The binder covered a patch of β-strands and neighbouring loops on a head-tail adaptor protein from Robiginitomaculaceae. This surface offered exposed backbone for hydrogen bonding, along with a mixture of aromatic, aliphatic and charged side chains. The binder was a nanobody (VHH) of 125 residues. All structures were predicted, and every effect on binding was judged from a computed model of the interface, not measured.

Target sequence: MIGRMRARVGLYSPETIADDLGGTITSWTFRHAIWAAIKPKAISETRENGRLSVTQTYLVVIRYTSRFPERARLVWNGRILRVVAASDPDTRGERLHLICEEESQ

Starting nanobody sequence: QVQLVESGGGSVQAGGSLRLSCVASGDTSIIKQVGWFRQAPGKEREGVAALIPRYNLFYYADSVKGRFTVSLDNAKNTVYLQMNSLKPEDTALYYCAASGGIYWDDDLEKGMKYWGQGTQVTVSA

This is the structural model for those sequences.
Amino acid sequence: MIGRMRARVGLYSPETIADDLGGTITSWTFRHAIWAAIKPKAISETRENGRLSVTQTYLVVIRYTSRFPERARLVWNGRILRVVAASDPDTRGERLHLICEEESQ
Amino acid sequence: QVQLVESGGGSVQAGGSLRLSCVASGDTSIIKQVGWFRQAPGKEREGVAALIPRYNLFYYADSVKGRFTVSLDNAKNTVYLQMNSLKPEDTALYYCAASGGIYWDDDLEKGMKYWGQGTQVTVSA
């Protein structure tokens, strides 16, 4: 399986901050970089308004953490990956498997 | 290539607000990330805030979170830094910068290719 975490990815998650009108806004804010193993998995095709749209899915494996954000985006090699699901498939608490879709489409 | 011009600096009392502007001109279509940096006298330049406009992804230094907001007006090719609840320690020369790549952490400043001349912000007690 994927055993080497050689990719460095930037982790972003949503944050509510005050605006200058006394209210708040939600923004996606950088948290920190993490080491990951990344493997492209699937390409999905969708037609919309007669146009073919393609989505690349990635498996991203990081060290296990109970503190991974509920909503997350990863930045890797200039690509934006939306985290769709997170799991610990062998239940050993060693790795976290992230199913991600590339957003550039 | 890309030219950046800051404006909006000045003097303000602690607790006040100021909005900096950075107008981009030239081949702005190559810009993927913009940011604000500052350098106080005798200190190293530090990242303050950054934005990846296409994906609405933000960075803020811990010292400014909740007080500063970076934004972009695409129609005017202008990046703003709204600075609220200003403190004397925010006194610095503020720079706008831009990159054709995406960077974070220690690489953020090093990745910036285009820089403005800087605009001075002075916050008095």
């Amino acid at each position: 399986m994927i055993g080497r975490m050689r990719a460095r990815v930037g982790l972003y998650s949503p944050e509510t901050i005050a605006d200058d009108l006394g209210g708040t806004i939600t923004s996606w804010t950088f948290r920190h970089a993490i080491w990951a193993a990344i493997k492209p998995k699937a390409i999905s095709e969708t037609r919309e308004n007669g146009r073919l749209s393609v989505t690349q899915t990635y498996l991203v494996v990081i060290r296990y953490t109970s503190r991974f954000p509920e909503r997350a985006r990863l930045v890797w090699n200039g690509r934006i990956l939306r985290v769709v699901a997170a799991s610990d498939p062998d239940t050993r608490g060693e790795r976290l498997h992230l199913i991600c879709e590339e957003e550039s489409q | 290539q890309v030219q950046l011009v800051e404006s909006g600096g000045g003097s303000v009392q602690a607790g006040g607000s100021l909005r900096l502007s950075c107008v981009a001109s030239g081949d702005t279509s190559i810009i993927k990330q913009v940011g604000w940096f500052r350098q106080a006298p005798g200190k190293e330049r530090e990242g303050v805030a950054a934005l990846i406009p296409r994906y609405n992804l933000f960075y803020y230094a811990d010292s400014v979170k909740g007080r500063f907001t970076v934004s972009l007006d695409n129609a005017k090719n202008t990046v703003y830094l709204q600075m609220n609840s200003l403190k004397p320690e925010d006194t610095a020369l503020y720079y706008c910068a831009a990159s054709g790549g995406i960077y974070w952490d220690d690489d953020l400043e090093k990745g910036m290719k285009y820089w403005g001349q800087g605009t001075q912000v002075t916050v008095s007690a």

Residues are numbered sequentially along each chain, not by an antibody scheme. The starting design reached the target through CDR2, at Tyr55, Leu57, Phe58 and Tyr59, and through Trp104 in CDR3. Each candidate was made by changing the nanobody in the best design so far and was compared with that design.

## Candidate 1

Leu57→Tyr replaced a CDR2 residue nestled against the target's Tyr12, Trp28 and Ile80, while Ile102→Trp replaced a CDR3 residue that only grazed target Val75 and Gly78. The pair was predicted to destabilize the complex, and no reliable binding arrangement emerged. Either larger ring might have crowded the interface, but their effects could not be separated.

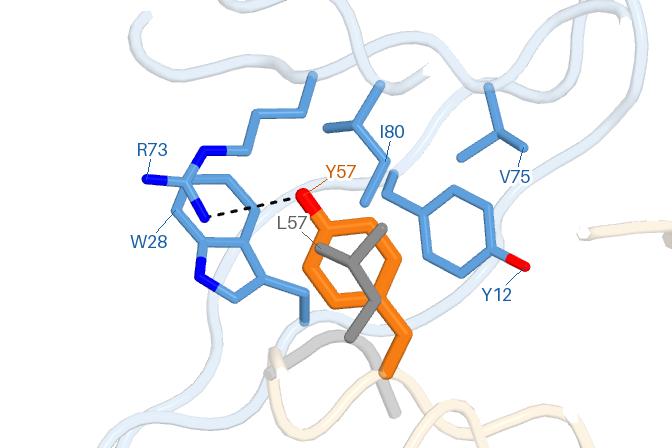
Leu57→Tyr near Tyr12, Trp28 and Ile80, with the old side chain in gray, the new one in orange and target residues in blue. Each close-up shows one of several predicted models, with close polar atoms joined by dashes; the description keeps to bonds found in a majority of the models.

## Candidate 2

Leu57→Ala shortened the same side chain, which had lain against target Tyr12, Trp28 and Ile80. Predicted affinity decreased, and the nanobody's placement became uncertain. A lone methyl group probably could not reach across this hydrophobic patch.

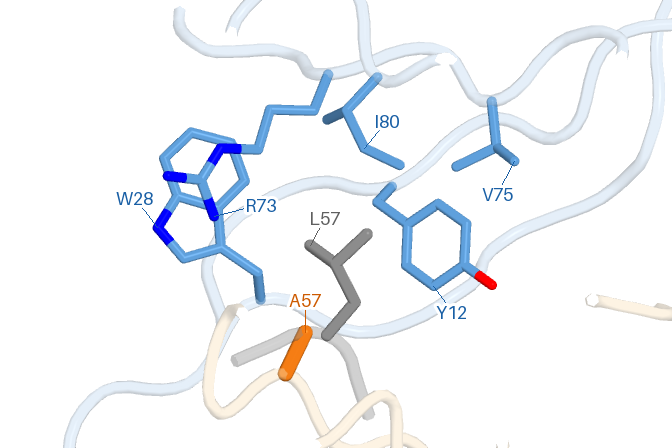
Leu57→Ala, overlaid on the earlier pose, near target Tyr12, Trp28 and Ile80.

## Candidate 3

Tyr55→Met altered a CDR2 residue that rested on target Ile80 and Glu103 and made a backbone hydrogen bond to target Arg73. The change was predicted to be harmless but brought no gain, and was not kept. Methionine packed against all of those residues without the hydrogen bond, suggesting that a flexible nonpolar chain could stand in for the ring in this setting.

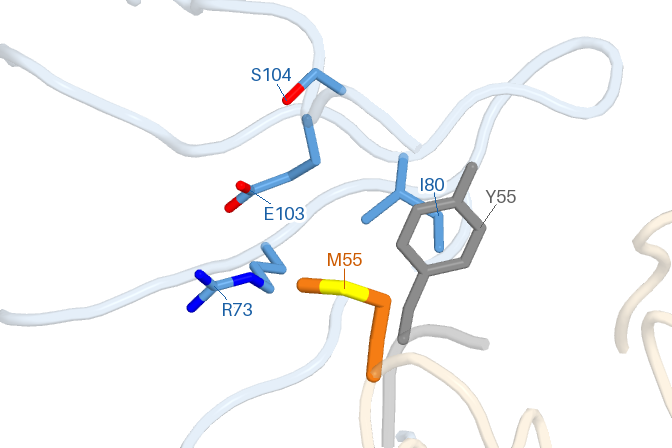
Tyr55→Met beside target Arg73, Ile80 and Glu103.

## Candidate 4

Phe58→Gly removed a CDR2 ring that lay against target Ser27, at a position whose backbone hydrogen-bonded to that of target Trp28 and Phe30. The predicted effect was negative, with no dependable pose. Glycine can still form such bonds, but its flexibility may have loosened the strand-like pairing.

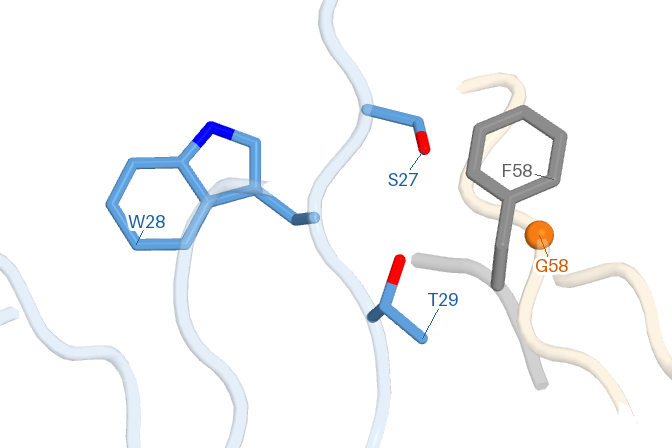
Phe58→Gly, overlaid on the earlier pose, near target Ser27, Trp28 and Thr29.

## Candidate 5

Tyr55→Ile was combined with its CDR2 neighbour, Asn56→Arg. The tyrosine had engaged target Arg73, Ile80 and Glu103, whereas the asparagine only brushed target Trp28. Together the changes were expected to reduce affinity. The complex could not be modelled with confidence, so no contacts were available to explain the loss.

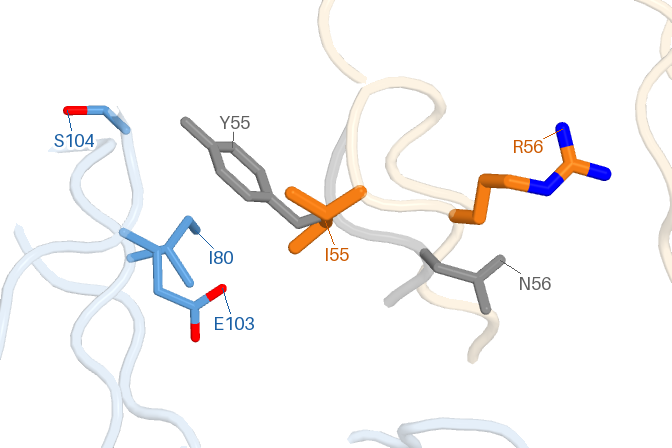
Tyr55→Ile and Asn56→Arg, overlaid on the earlier pose, with target Ile80, Glu103 and Ser104.

## Candidate 6

Tyr59→Val exchanged the CDR2 ring that rested on target Phe30 for a small branched group. This was predicted to be harmful and left the binding mode unresolved. Valine was probably too short to reproduce the contact between the aromatic residues.

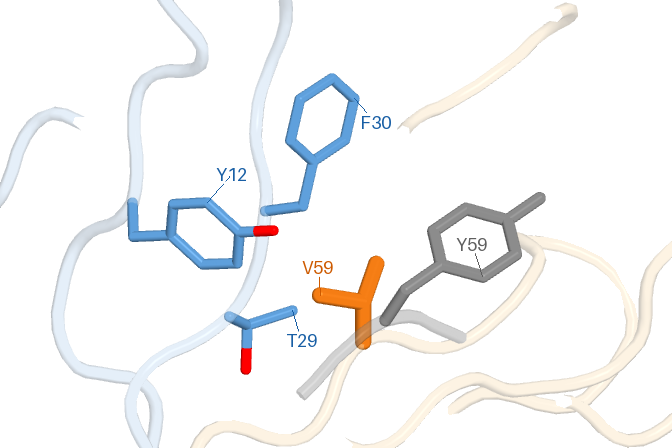
Tyr59→Val, overlaid on the earlier pose, near target Tyr12, Thr29 and Phe30.

## Candidate 7

Arg54→Met changed a CDR2 residue in marginal contact with target Ser104, and Leu57→Tyr again replaced the leucine against target Tyr12, Trp28 and Ile80. Predicted affinity decreased, and no convincing pose was found. Tyrosine at 57 had now appeared in two unfavourable pairs, which hinted at a poor fit without isolating it as the cause.

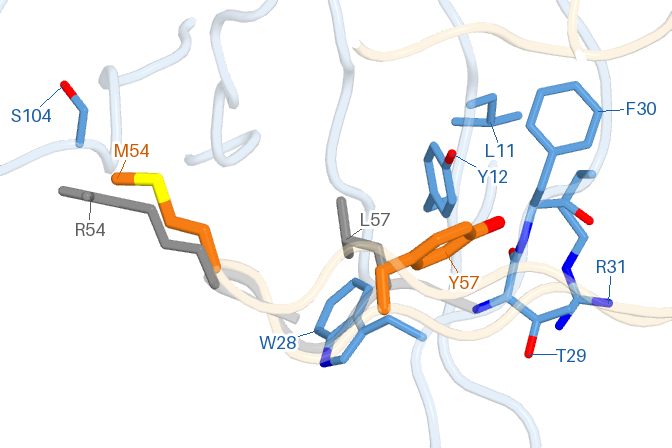
Leu57→Tyr and Arg54→Met, overlaid on the earlier pose, with target Tyr12, Trp28 and Ser104.

## Candidate 8

Arg54→Tyr replaced the arginine that skimmed target Ser104. Alongside it, Phe58→Ile replaced the residue that touched target Ser27 and paired with the backbone of target Trp28 and Phe30. The combination was predicted to stabilize the complex, and both changes were carried forward.

Tyr54 settled against target Gln105. Ile58 gave up the Ser27 contact but preserved the backbone pairing, which suits a β-branched residue. Elsewhere, the nanobody's Asn56 now met target Ser27, and its Tyr55 gained a hydrogen bond to the backbone of target Glu103. The benefit may have come from this wider adjustment and could not be assigned to either change.

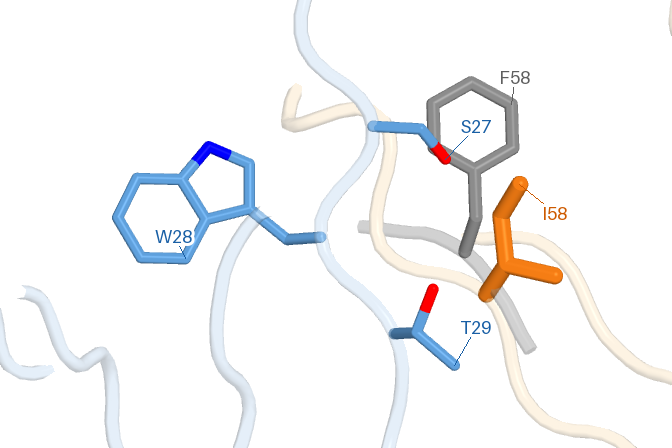
Phe58→Ile beside target Ser27, Trp28 and Thr29.

## Candidate 9

Lys32→Asn, in CDR1, accompanied Tyr54→Phe. The lysine had been at the fringe of target Gln105, and the tyrosine had packed against it. The predicted effect was strongly negative, and the docking became unreliable. Loss of the hydroxyl or of the positive charge could have mattered, but the earlier contacts did not account for so large a drop.

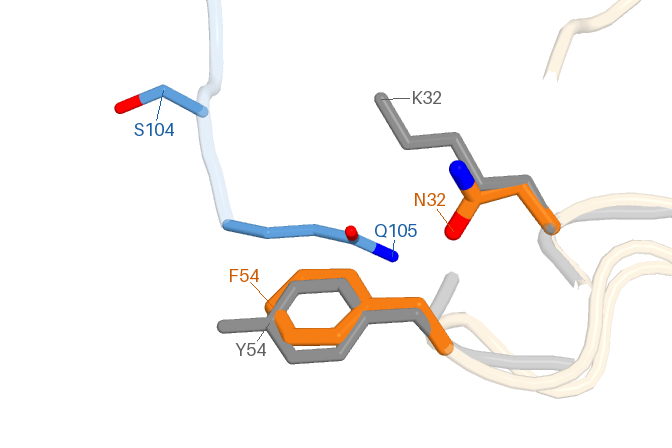
Tyr54→Phe and Lys32→Asn, overlaid on the earlier pose, near target Ser104 and Gln105.

## Candidate 10

Leu57→Ile and Ile58→Leu swapped adjacent isomers. Leu57 now contacted target Tyr12, Trp28, Arg73 and Ile80, while Ile58 paired with the backbone of target Trp28 and Phe30. The swap was expected to reduce affinity sharply and gave no trustworthy pose. Because the composition was unchanged, the location of side-chain branching probably mattered at one or both positions.

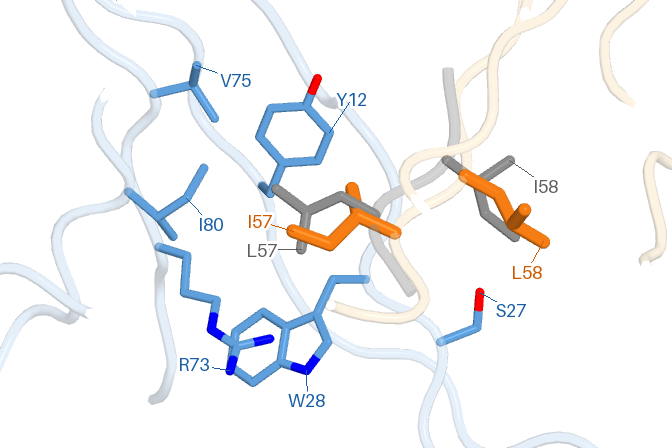
Leu57→Ile and Ile58→Leu, overlaid on the earlier pose, with target Tyr12, Ser27, Trp28 and Ile80.

## Candidate 11

Tyr55→Phe removed only a hydroxyl. The tyrosine had packed against target Ile80, Glu103 and Gln105, with hydrogen bonds to target Arg73 and the Glu103 backbone. Predicted affinity decreased steeply, and the nanobody could no longer be placed with confidence. The hydroxyl may have anchored the ring to Glu103. Methionine had been tolerated without one, but in the starting design, which lacked that bond.

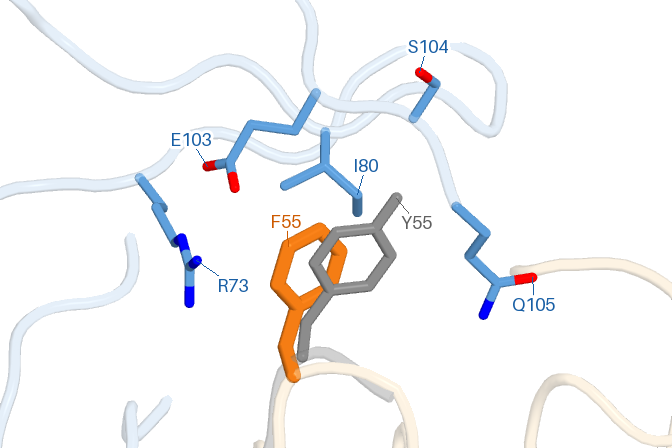
Tyr55→Phe, overlaid on the earlier pose, near target Arg73, Ile80, Glu103 and Gln105.

## Candidate 12

Tyr55→Lys replaced that same tyrosine among target Arg73, Ile80, Glu103 and Gln105, and Tyr59→Phe trimmed the ring lying on target Phe30. The pair was predicted to be very harmful, yielding no credible arrangement. Losing the hydrogen bonding of Tyr55 was a plausible cause, although a contribution from position 59 could not be excluded.

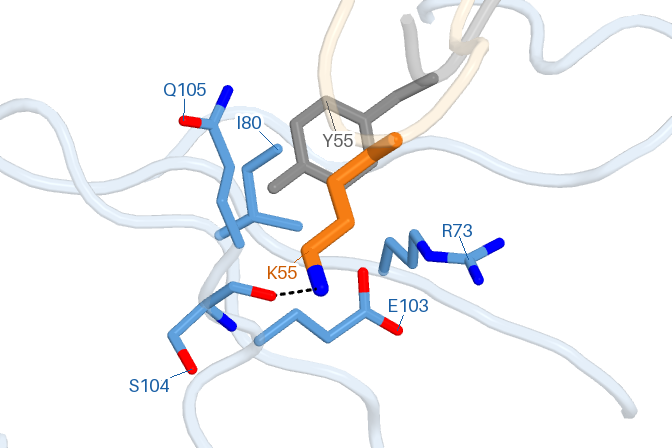
Tyr55→Lys beside target Arg73, Ile80, Glu103 and Gln105.

## Candidate 13

Trp104→Asp changed the CDR3 residue that covered target Arg8, Val9, Gly10, Ala33 and Val75 and hydrogen-bonded to the Val75 backbone. It was predicted to destabilize the complex severely, and the pose became uncertain. Glycine and small nonpolar residues leave a shallow surface that suits a broad indole ring. A short, charged aspartate probably covered it poorly, even with Arg8 nearby.

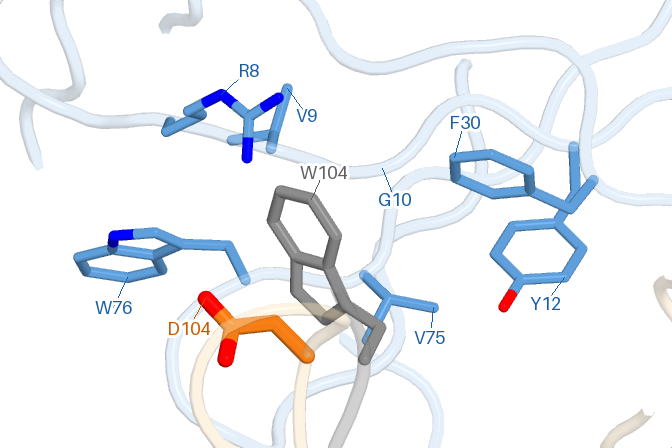
Trp104→Asp, overlaid on the earlier pose, near target Arg8, Val9, Gly10 and Val75.

## Candidate 14

Leu57→Met introduced an unbranched chain where leucine had met target Tyr12, Trp28, Arg73 and Ile80. Predicted affinity increased greatly, and this became the best design so far.

Methionine kept the same partners, so the gain probably reflected a better fit. Its flexible, sulfur-containing chain can settle against aromatic rings, with more reach than alanine and less bulk than tyrosine. The nanobody's Tyr55 also adjusted, packing against target Arg73 and hydrogen-bonding to the backbone of target Ser104 in place of its earlier bonds to Arg73 and Glu103.

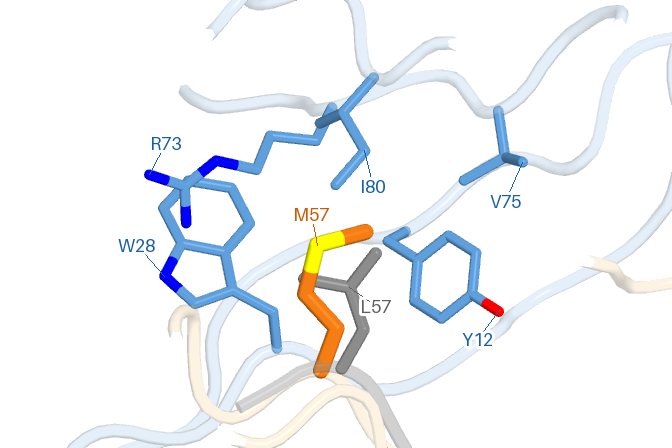
Leu57→Met among target Tyr12, Trp28, Arg73 and Ile80.

## Candidate 15

Pro53→Ile altered a CDR2 residue with no persistent target contact, and Asn56→Gly removed a neighbouring side chain. Asn56 had by now been packing against target Ser27 and hydrogen-bonding to the backbone of target Thr26 and Trp28. The changes were expected to reduce affinity.

Ile53 still had no steady partner, and Gly56 only grazed Ser27 and Trp28. The nanobody's Ile52 reached target Tyr12, but its Tyr55 lost target Arg73 and Glu103, and its Ile102 lost target Ile80. Removing a proline while adding a glycine may have left CDR2 too slack.

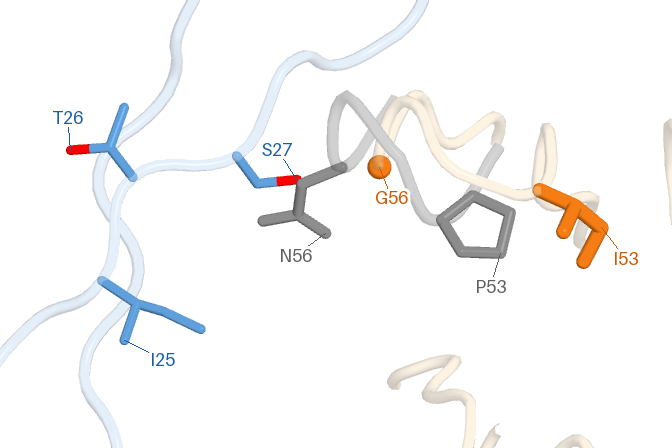
Asn56→Gly and Pro53→Ile, with target Ile25, Thr26 and Ser27.

## Candidate 16

Tyr55→Arg was paired with Asn56→Tyr. The old tyrosine had contacted target Arg73, Ile80, Glu103, Gln105 and the Ser104 backbone, while the asparagine had engaged target Thr26, Ser27 and Trp28. This combination was predicted to be helpful, and both changes were retained.

Tyr56 lay across target Ile25 and Ser27 and kept the backbone bond to Trp28. Arg55 packed against target Arg73, bringing like charges close, while the nanobody's Tyr54 took over the contacts with target Ile80 and Glu103. Arginines can stack despite their charge, but the new tyrosine contacts might equally have outweighed a repulsion. Neither change was tested alone.

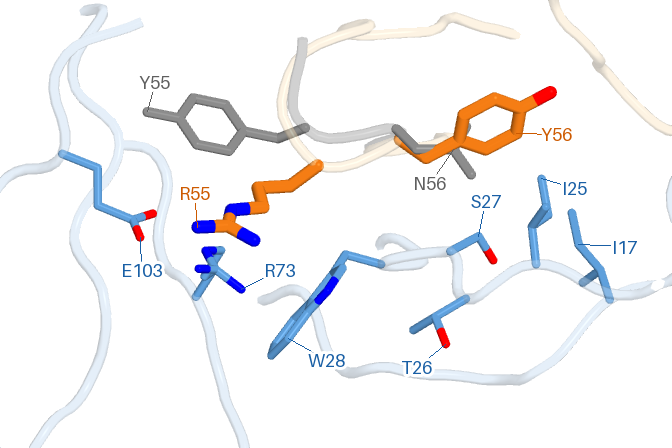
Tyr55→Arg and Asn56→Tyr, with target Ile25, Ser27, Trp28, Arg73 and Glu103.

## Candidate 17

Ile52→Tyr enlarged a CDR2 residue at the edge of target Tyr12 and Ile80. Trp104→Leu shrank the one spanning target Arg8, Val9, Gly10, Phe30, Ala33 and Val75. The predicted effect was markedly negative, with no well-defined complex. Leucine may have been too small to replace the indole, or the new tyrosine may have crowded CDR2.

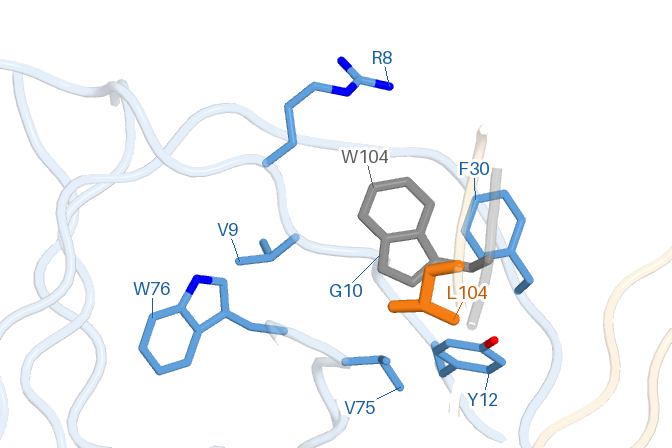
Trp104→Leu, overlaid on the earlier pose, near target Arg8, Gly10, Phe30 and Val75.

## Candidate 18

Arg55→Gln neutralized the residue against target Arg73, and Asp105→Gln neutralized a CDR3 residue that formed a salt bridge with target Arg8. Predicted affinity decreased substantially.

The nanobody shifted on the target. Its Gln55 met target Ile80, its Gln105 only brushed target Ala33, and its Tyr54 lost target Ile80 and Glu103. The broken salt bridge may have contributed, and any relief of repulsion at position 55 was not enough to compensate.

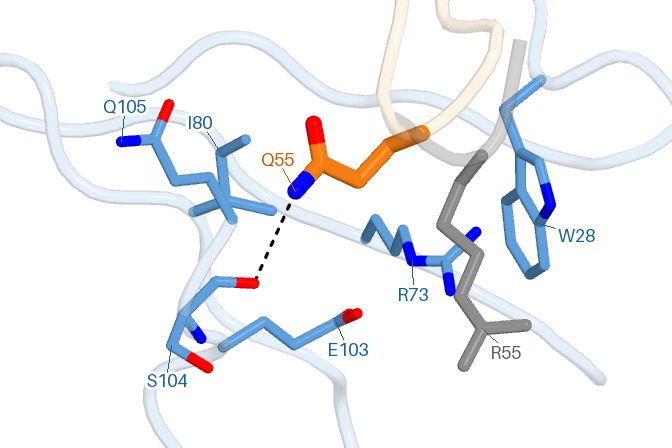
Arg55→Gln near target Arg73, Ile80 and Glu103.

## Candidate 19

Arg55→Tyr restored the original residue beside target Arg73, while Trp104→Ser removed the ring covering target Arg8, Val9, Gly10, Phe30, Ala33 and Val75. The pair was predicted to destabilize the complex and was not kept.

Tyr55 packed against target Arg73, Ile80 and Glu103 and bonded to the backbone of target Ser104, while the nanobody's Tyr54 lost Ile80 and Glu103. The new serine made only glancing contact with target Gly10, Phe30 and Val75, although the nanobody's Ile102 moved onto Val75. A pose thus survived without the tryptophan, but its lost packing was a likely cost.

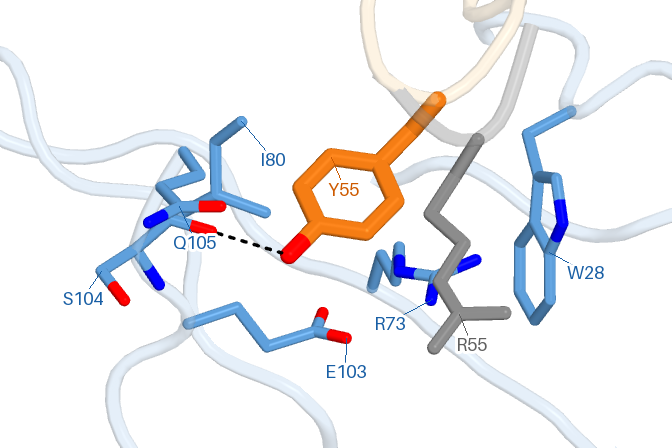
Arg55→Tyr near target Arg73, Ile80, Glu103 and Ser104.

## The resulting design

The best design overall was candidate 16, which carried Arg54→Tyr, Tyr55→Arg, Asn56→Tyr, Leu57→Met and Phe58→Ile, all in CDR2. Its interface was modelled with confidence, and its predicted affinity was far greater than that of the starting design.

Final nanobody sequence: QVQLVESGGGSVQAGGSLRLSCVASGDTSIIKQVGWFRQAPGKEREGVAALIPYRYMIYYADSVKGRFTVSLDNAKNTVYLQMNSLKPEDTALYYCAASGGIYWDDDLEKGMKYWGQGTQVTVSA

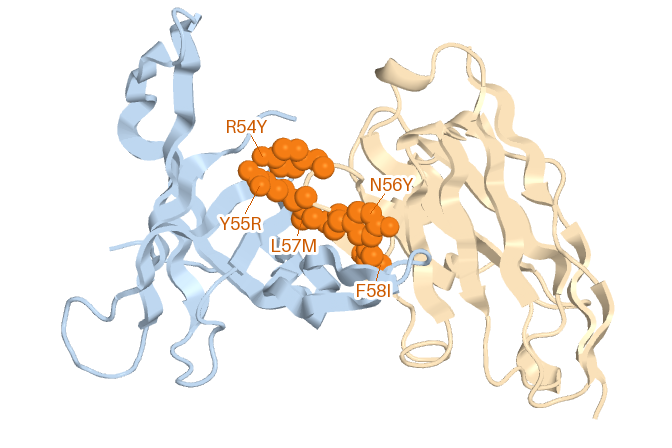
The whole final complex, with the target in pale blue, the nanobody in pale orange and side chains that differ from the start as orange spheres.

The predictions favoured a CDR2 paired backbone to backbone with target Trp28 and Phe30, through the nanobody's Tyr56 and Ile58. Between them, position 57 was best served by a long, flexible hydrophobic chain against target Tyr12, Trp28, Arg73 and Ile80. Methionine there gave the only gain traceable to a single change. Tyrosines suited the flanks, with Tyr54 packing on target Ile80, Glu103 and Gln105 and hydrogen-bonding to Glu103, Tyr56 covering target Ile25 and Ser27, and Tyr59 meeting target Phe30. Position 55 depended on its neighbours, and arginine was favoured only as tested, together with Tyr56.

In CDR3, the predictions favoured the broad ring of Trp104 over the surface around target Gly10, with the acidic Asp105 facing target Arg8. The nanobody's Ile102 against target Gly78 and Ile80, and an untested salt bridge from framework Arg19 to target Asp20, completed the modelled interface. The predictions argued against shrinking positions 57, 59 or 104, placing glycine at 58, or substituting phenylalanine for a hydrogen-bonded Tyr55. Less directly, since these changes came in pairs, they also disfavoured glycine at 56, tyrosine or isoleucine at 57, and loss of the charge at 105.